Designing a minibinder against a rhodanese domain-containing protein

The target was a rhodanese domain-containing protein from Opitutaceae bacterium TSB47, and the sequence used may represent a single domain of it.

Target sequence: MTFAFFFAVSLGVNQFRGAPMSVLGGKTHVDKDHGKNEGMPENWKYCNLSDMDSFKATGDLLIIDARPGLFYKYGHIPGAISLPAQTNELGRETGKVLSGVPGNRTIVIYCADAQCENAETVAGQVSRHGYGNIYIFSGGWSEWTETGRPVEK

Starting minibinder, 63 residues: QKNYGKNEKEARLGIKLVAEEIDSPGVDREELREMLEYVERRYGDKLTRKERRELKRLLKRLQ

Folding the sequences together gives this model.
Amino acid sequence: MTFAFFFAVSLGVNQFRGAPMSVLGGKTHVDKDHGKNEGMPENWKYCNLSDMDSFKATGDLLIIDARPGLFYKYGHIPGAISLPAQTNELGRETGKVLSGVPGNRTIVIYCADAQCENAETVAGQVSRHGYGNIYIFSGGWSEWTETGRPVEK
Amino acid sequence: QKNYGKNEKEARLGIKLVAEEIDSPGVDREELREMLEYVERRYGDKLTRKERRELKRLLKRLQ
């Protein structure tokens, strides 16, 4: 029996009746000892503004805005789709955003700035959906707007 | 340096946008609460005393 249901279990792994905010410790994957990778390998890279220009030039780019949805509504990177990291049932909503997107699609995720961890949260979900070409635009919305790039509403 | 750093402007915008939307018909109140909690988590130590009071007032209204 697979409890794949409540991956929420990442914090309280084991049982599925619990609320998402239950704190249950648990690390269920195999840990290596020597020369070890701590936890799961990250399946995404970082990119900069110049990389964004290159990605957009190819025309096969999916951009995900991981900021709160209210910020997205008041301005976002052109073509970006809103997927806030705090979305209820983020896994399901990630699946909806990725519906029909080829597994090799370049996916760029951004949030407010270089100190925002929301992009990593979303990147983890995108990675769990089987995508391997994932980047986080590390300068985020702050860099995009301060360098005078186009904005979409 | 790739740290295009914390922007207190973003924090003030977040509080302002919630204040403008909180009385709007049909607004998603959970979205507004999530915005304020986001601002508090990321920028709480950078907010002025006035901004922090406004943020707490708005959060209380959204309970």
């Amino acid at each position: 029996m697979t409890f794949a249901f409540f991956f929420a279990v990442s914090l309280g792994v084991n049982q599925f009746r619990g609320a998402p905010m239950s704190v249950l410790g648990g690390k269920t994957h195999v840990d290596k000892d020597h020369g070890k990778n701590e936890g799961m390998p990250e399946n995404w890279k970082y990119c900069n503004l110049s990389d964004m220009d290159s990605f957009k030039a190819t025309g096969d780019l999916l951009i995900i805005d991981a900021r709160p949805g209210l910020f997205y509504k008041y301005g976002h990177i052109p073509g970006a789709i809103s997927l806030p990291a705090q979305t209820n049932e983020l896994g399901r909503e990630t699946g909806k955003v990725l519906s029909g997107v080829p597994g090799n699609r370049t996916i760029v995720i951004y949030c407010a700035d270089a100190q925002c961890e929301n992009a990593e949260t979303v990147a983890g979900q995108v990675s769990r959906h089987g995508y391997g070409n994932i980047y986080i635009f590390s300068g985020g919305w702050s860099e995009w707007t301060e360098t005078g790039r186009p904005v979409e509403k | 340096q790739k740290n295009y750093g914390k922007n207190e402007k973003e924090a003030r915008l977040g509080i302002k946008l919630v204040a403008e939307e909180i009385d709007s018909p049909g607004v998603d109140r959970e979205e507004l609460r999530e915005m304020l909690e986001y601002v508090e988590r990321r920028y709480g130590d950078k907010l002025t005393r006035k901004e922090r009071r406004e943020l707490k007032r708005l959060l209380k209204r959204l309970q």

The site on the target included a nonpolar patch formed by Pro68, in a loop, and the helical residues Leu70, Phe71 and Tyr74. Around it lay polar and charged residues such as Lys73, Gln86, Asn88 and Asp113. The binder began with an N-terminal loop, followed by two helices that both touched the patch. All structures and effects on binding described here were inferred by computation, and none was observed in an experiment. Each variant was made from the best design so far, called the current lead, and compared with it.

The first substitution, K6R, replaced a lysine in the binder's loop that only grazed target Asp113 and Gln115. The variant ranked about level with the starting design, which remained the current lead. Arg6 found no lasting contact, so exchanging one long, positive side chain for another seemed to matter little.

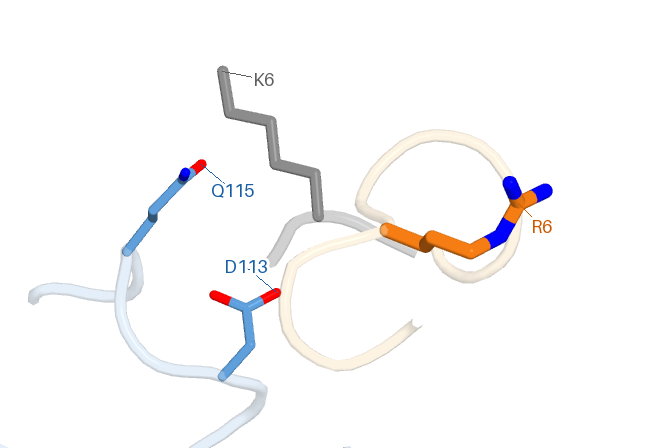
K6R near target Asp113 and Gln115, with the old side chain in gray, the new one in orange and target residues in blue. Throughout, dashed lines are the polar contacts of just the one model drawn; the text goes by what most predictions agree on, which may be fewer bonds.

Y38A removed an aromatic ring in the binder's second helix that rested against target Pro68 and Phe71. This variant ranked far lower, and it could not be placed on the target with confidence. Aromatic rings pack well against proline and phenylalanine, and the methyl group of alanine was probably too small to support the starting arrangement.

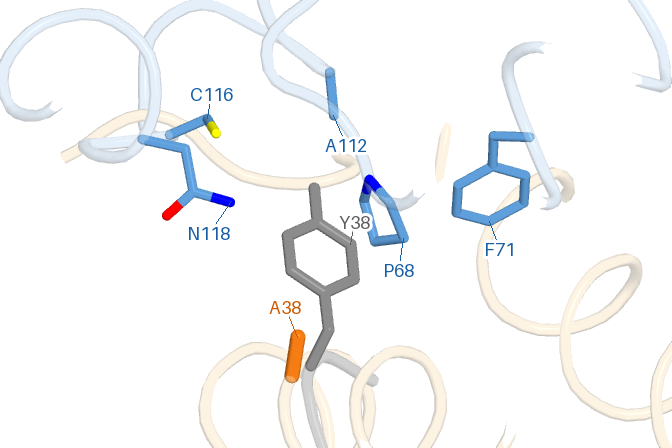
Y38A, with the variant laid onto the earlier design's pose near target Pro68, Phe71, Ala112, Cys116 and Asn118.

K6Y put a tyrosine in place of binder Lys6, the loop residue that brushed target Asp113 and Gln115. The substitution was expected to hurt greatly. No reliable bound arrangement emerged, so there were no new contacts to interpret. One possibility was that a large, rigid ring with a polar tip fitted poorly here.

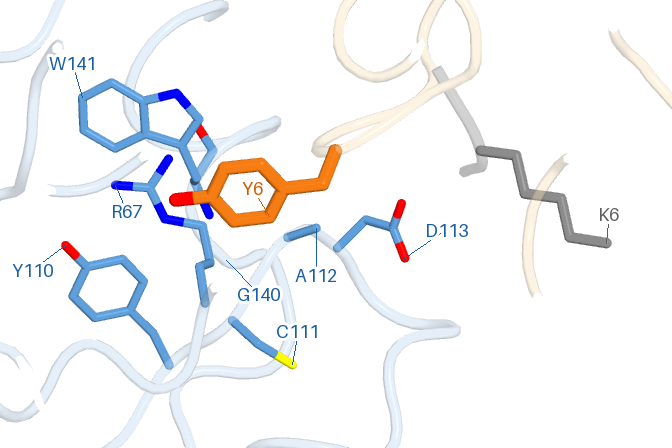
K6Y, with the variant laid onto the earlier design's pose among target residues including Arg67, Tyr110, Asp113 and Trp141.

K6L exchanged the same lysine, with its faint contacts to target Asp113 and Gln115, for leucine. The variant ranked far higher and became the current lead. The binder adopted a different pose, in which Leu6 lay against target Pro68 and Phe71. A branched, nonpolar side chain of moderate size probably suited this patch better than charged lysine and arginine or bulkier tyrosine. Because the pose changed, the gain may also have reflected contacts elsewhere in the interface.

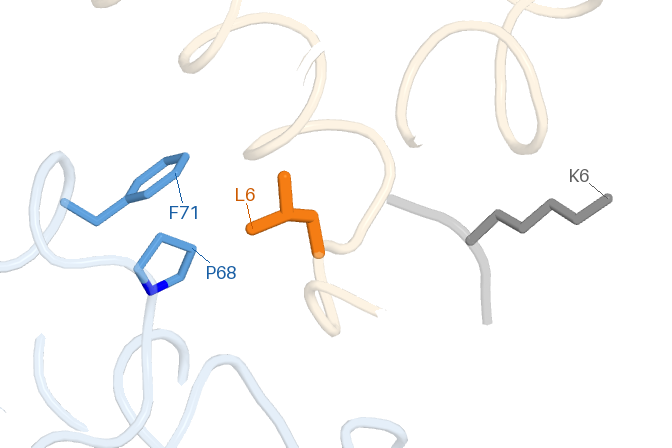
K6L beside target Pro68 and Phe71, with the old binder laid onto the new pose.

G5N added a side chain at binder Gly5, a loop residue in only glancing contact with target Ala112, Cys116 and Asn118. It was expected to help and was carried forward with K6L. Asn5 packed against target Asn118 and formed a hydrogen bond to it, while the backbone of binder Asn3 lost its bond to that residue. Amides can both donate and accept hydrogen bonds, and the new pairing apparently outweighed the loss.

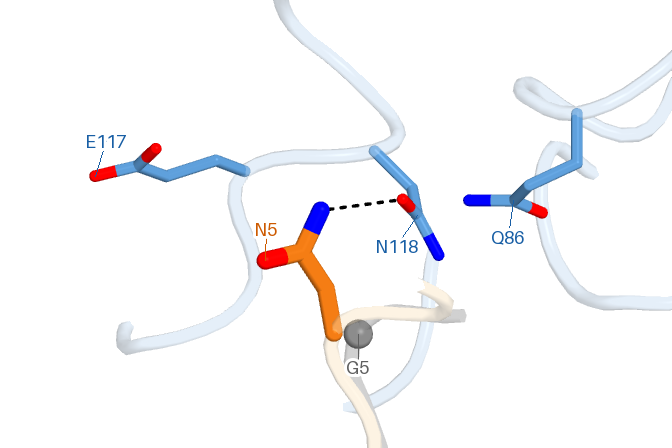
G5N near target Gln86, Glu117 and Asn118, with the old binder laid onto the new pose.

In N5R, the asparagine that leaned on and hydrogen-bonded to target Asn118 became arginine. The result ranked far below the current lead. Arg5 made a salt bridge with target Glu117 and a backbone hydrogen bond to Asn118, and binder Met35 gained contact with target Leu70. However, the backbone of binder Tyr4 lost its bond to Asn118. A close fit around that target residue may have been worth more than an added charge pair.

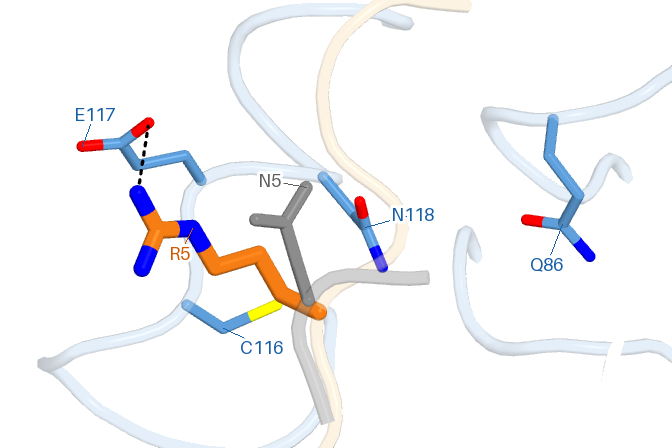
N5R with target Gln86, Cys116, Glu117 and Asn118.

E10R reversed the charge of Glu10, in the binder's first helix, which lay against target Phe71 and Ala112. The variant ranked far lower, and its position on the target was uncertain. Arginine may have been too long for the space, or its charge unwelcome near target Arg67, but no dependable contacts were available to support either idea.

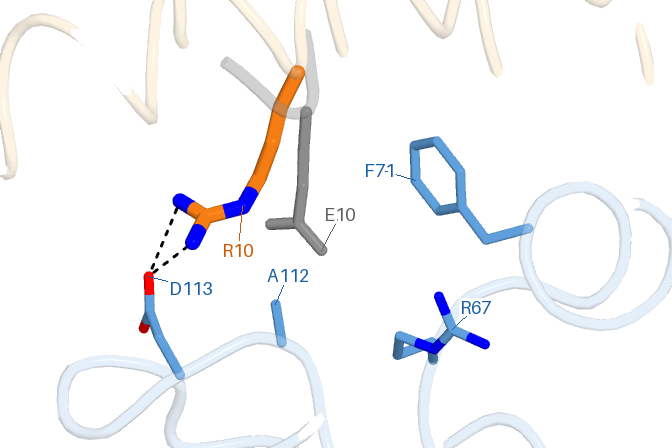
E10R with target Arg67, Phe71, Ala112 and Asp113.

L17I changed the branching of Leu17, a residue in the binder's first helix that nestled among target Leu70, Phe71 and Tyr74. This substitution was expected to hurt. Ile17 touched the same residues, but binder Glu21 lost its packing against target Leu70 as binder Met35 gained contact there. Isoleucine branches closer to the backbone and favors helices less than leucine does, which may have disturbed the fit.

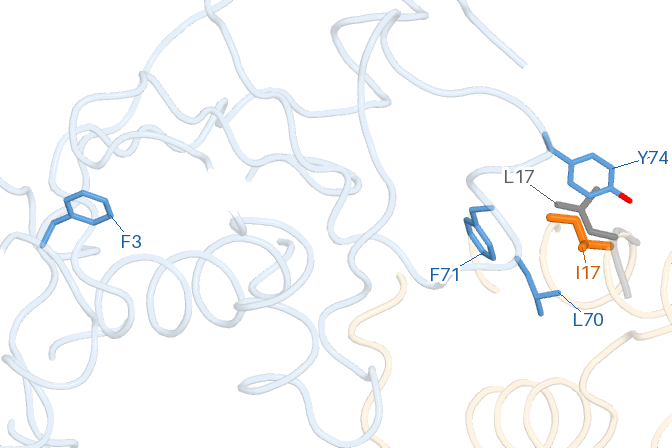
L17I with target Phe3, Leu70, Phe71 and Tyr74.

E20P placed proline in the binder's first helix, where Glu20 formed a hydrogen bond to target Tyr74. It ranked far lower. Pro20 had no persistent partner on the target, and the binder took up a different pose. Proline lacks the backbone NH used in helical hydrogen bonding, so distortion of the helix may have added to the cost of the missing side-chain bond.

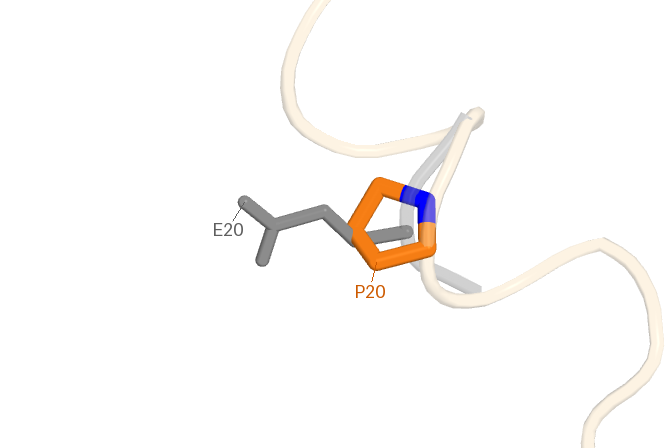
E20P, with the old binder laid onto the new pose and no target residue close enough to be drawn.

K2Y altered a residue near the start of the binder's loop. Lys2 lay along target Gln86 and hydrogen-bonded both to its backbone and to target Asn88. The change was expected to hurt substantially. Tyr2 merely skimmed those residues, and binder Asn5 stopped packing against target Asn118, although binder Glu20 gained packing with target Tyr74. The stiff ring probably could not position a hydrogen-bond donor as the flexible lysine had.

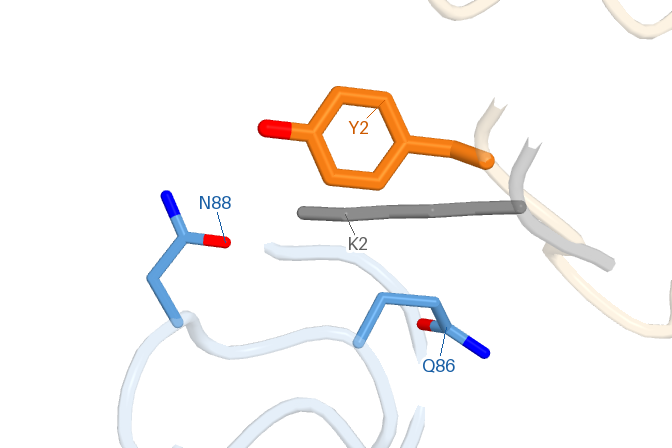
K2Y with target Gln86 and Asn88.

E10V substituted valine for the binder glutamate that contacted target Phe71 and Ala112. The variant fell far below the current lead and yielded no trustworthy pose. Together with E10R, this suggested a need for glutamate's shape or negative charge, perhaps because target Arg67 was nearby. Contact with nonpolar target residues was evidently no guarantee that a nonpolar replacement would fit.

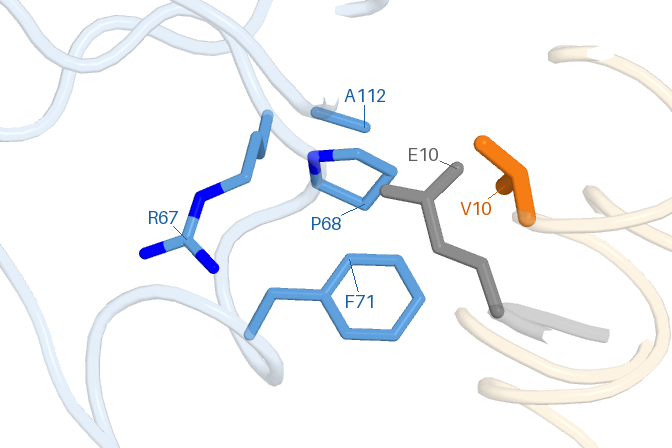
E10V with target Arg67, Pro68, Phe71 and Ala112.

K2M gave the binder's loop a methionine in place of Lys2, the hydrogen-bond partner of target Gln86 and Asn88. It ranked lower. Met2 still lay against Gln86 but made neither bond, and added packing of binder Glu20 on target Tyr74 and binder Met35 on target Leu70 did not compensate. Methionine resembles lysine's long stem without its amino group, which pointed to that group as the useful feature.

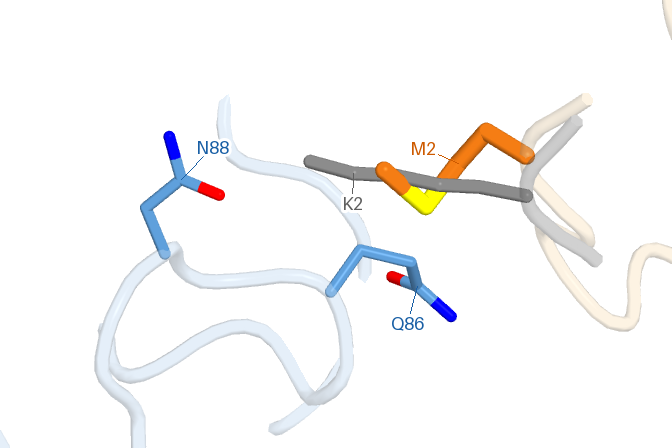
K2M with target Gln86 and Asn88.

K9R concerned Lys9, in the binder's first helix, which had no regular contact with the target. The ranking was essentially unchanged, and the substitution was not kept. Arg9 did form a hydrogen bond to target Ser142. Polar groups give up bonds to water when they pair, so the net gain may have been negligible.

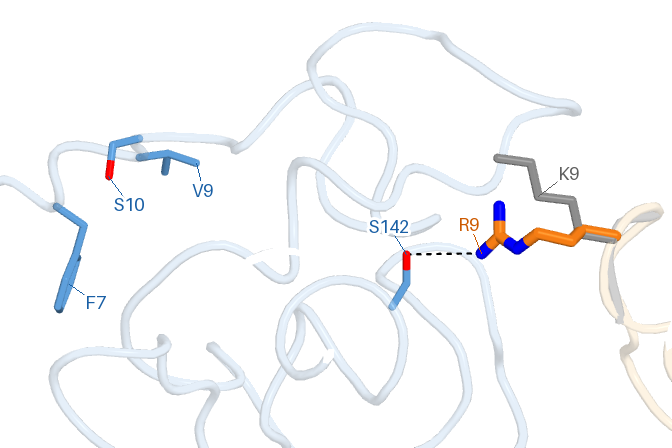
K9R with target Phe7, Val9, Ser10 and Ser142.

E21Q replaced an acid in the binder's first helix with its amide. Glu21 packed against target Leu70, Lys73 and Tyr74, with a salt bridge to Lys73 and a hydrogen bond to Tyr74. The substitution was expected to hurt. Gln21 retained only the contact with Leu70, which binder Met35 now also touched. Since the two side chains are nearly the same size, the negative charge was probably what held this position against Lys73 and Tyr74.

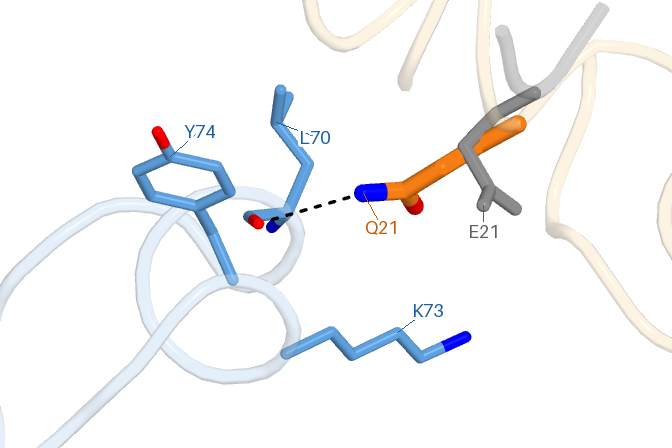
E21Q with target Leu70, Lys73 and Tyr74.

E34Q made the same chemical change in the binder's second helix. Glu34 had touched target Gln86 in the starting design but had no stable target contact in the current lead. The variant ranked higher, and E34Q was carried forward with K6L and G5N. Gln34 also lacked a stable contact, and binder Asn5 lost its packing against target Asn118, so the contacts did not explain the gain. An effect of the binder's overall charge was one possibility.

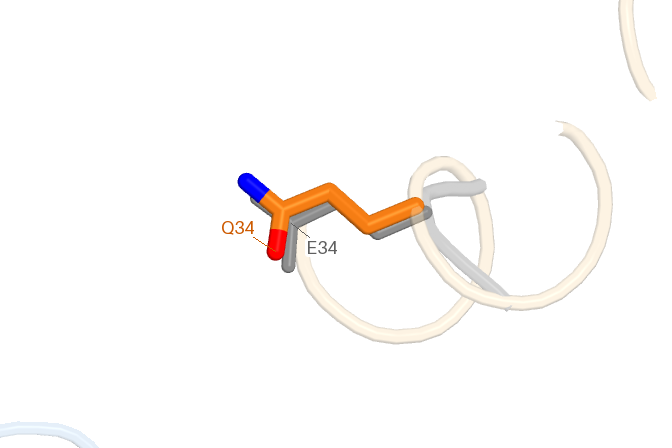
E34Q, with no target residue close enough to be drawn.

K2N introduced asparagine at binder Lys2, which still hydrogen-bonded to target Asn88 and the backbone of target Gln86. This variant ranked far lower. Asn2 had no consistent hold on the target, although binder Glu20 gained a hydrogen bond to target Tyr74. Asparagine can donate hydrogen bonds but was probably too short. With the tyrosine and methionine variants, it suggested that this position needed reach, flexibility and a donor at the tip.

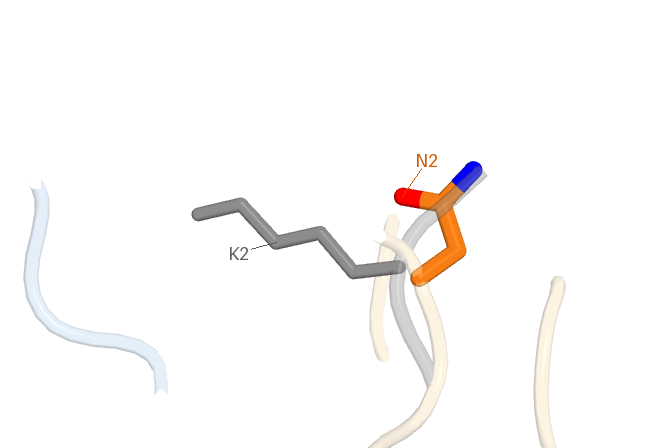
K2N, with the old binder laid onto the new pose and no target residue near enough to be shown.

Y4L swapped a ring in the binder's loop for an aliphatic side chain. Tyr4 rested on target Pro68 and Gln86, while its backbone hydrogen-bonded to target Asn118. The variant ranked below the current lead. Leu4 preserved the backbone bond and the Gln86 contact but no longer packed against Pro68, suggesting that the broader ring was needed to span both residues.

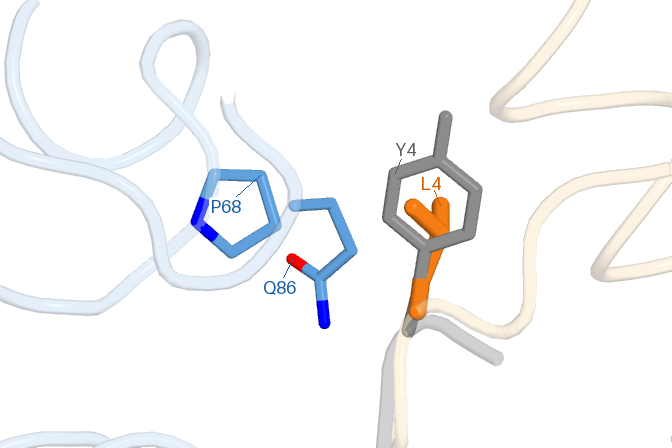
Y4L with target Pro68 and Gln86.

Y4E put glutamate in place of the same tyrosine, the partner of target Pro68, Gln86 and Asn118. It was expected to hurt severely. Glu4 made no sustained contact, and the pose shifted. Binder Lys2 lost its bonds to target Gln86 and Asn88, and the backbone of binder Asn3 lost its bond to Gln86. New contacts from binder Glu31, Tyr38 and Arg42 to target Leu70, Pro68 and Gln115, respectively, did not make up for this. A charge was probably hard to accommodate where the ring had lain, unseating its neighbors in the loop.

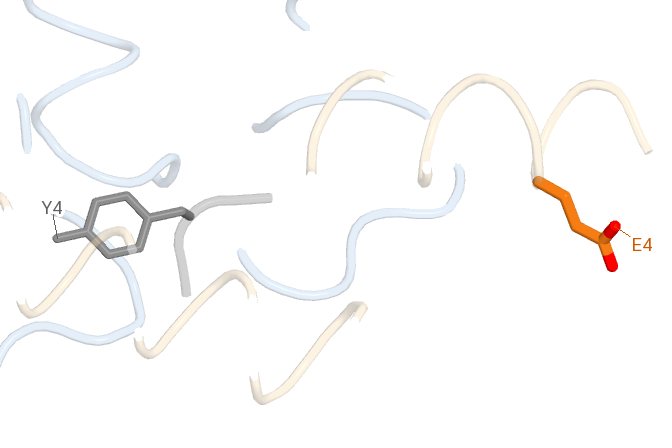
Y4E, with the old binder laid onto the new pose and no target residue close enough to be drawn.

L6K restored the original lysine, now alongside Asn5 and Gln34, where binder Leu6 sat against target Pro68 and Phe71. The variant ranked far lower. The pose shifted, with Lys6 lying against target Glu146, and the hydrogen bonds from binder Lys2 and Asn3 to the target's Gln86 loop disappeared. Binder Leu13, Glu31 and Tyr38 gained contacts with target Tyr74, Lys73 and Pro68, respectively. The result supported the inference that leucine anchored the binder's loop on the nonpolar patch, positioning its neighbors to form hydrogen bonds.

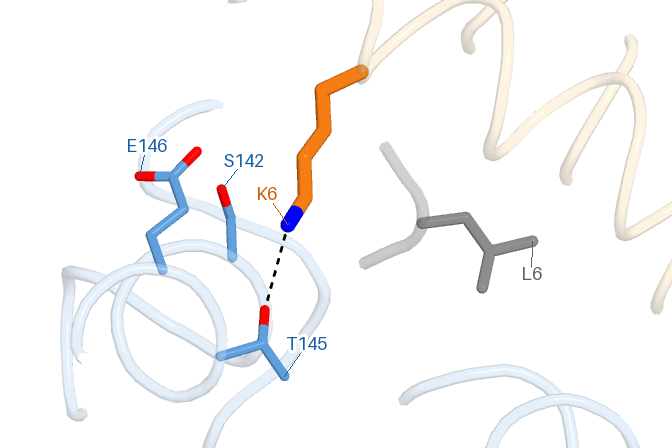
L6K near target Ser142, Thr145 and Glu146, with the old binder laid onto the new pose.

The best design overall carried G5N, K6L and E34Q. It ranked far higher than the starting design, and its interface was predicted with confidence.

Final sequence: QKNYNLNEKEARLGIKLVAEEIDSPGVDREELRQMLEYVERRYGDKLTRKERRELKRLLKRLQ

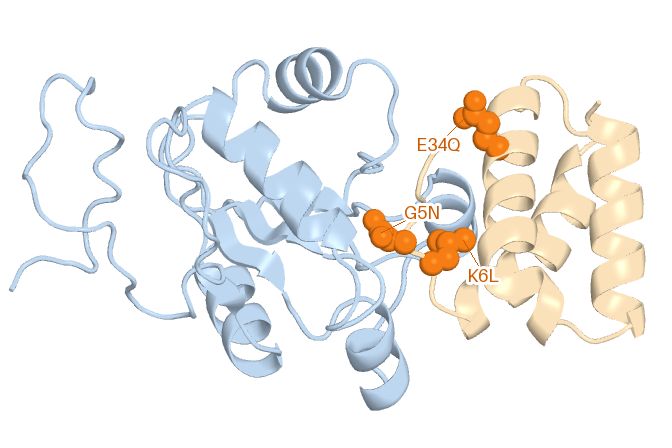
The whole final complex, with the target in pale blue, the binder in pale orange and the side chains that differ from the start as orange spheres.

The predictions favored a binder that covered the target's nonpolar patch with its N-terminal loop and first helix. Binder Leu6 lay on target Pro68 and Phe71, binder Leu13 on Phe71, and binder Leu17 on Leu70, Phe71 and Tyr74. Shape appeared to matter as well as hydrophobicity: leucine was preferred to tyrosine at binder position 6 and to isoleucine at 17, whereas tyrosine was preferred to leucine at 4, where it spanned target Pro68 and Gln86.

Around that core, the predictions favored polar side chains of suitable length and charge. These were the binder's long donor Lys2 for target Gln86 and Asn88, its small amide Asn5 for target Asn118, its Glu10 beside target Phe71 and Ala112, and its Glu21 for target Lys73 and Tyr74. The backbone of binder Asn3 bonded to target Gln86, and binder Asn7 to target Asp113, although these positions, like Leu13, were never varied. Away from the interface, glutamine was favored over glutamate at binder position 34 for reasons that remained unclear.

The changes predicted to be most harmful in the binder were an acid at position 4, lysine in place of Leu6 or tyrosine at that position, arginine at 5 or 10, valine at 10, tyrosine or asparagine at 2, and proline at 20 in the first helix. Removing the ring of Tyr38 was also very costly, but was tested only in the starting pose. An extra salt bridge or hydrogen bond did not by itself raise the ranking, and the favored designs kept the loop seated on the patch with its polar contacts in reach.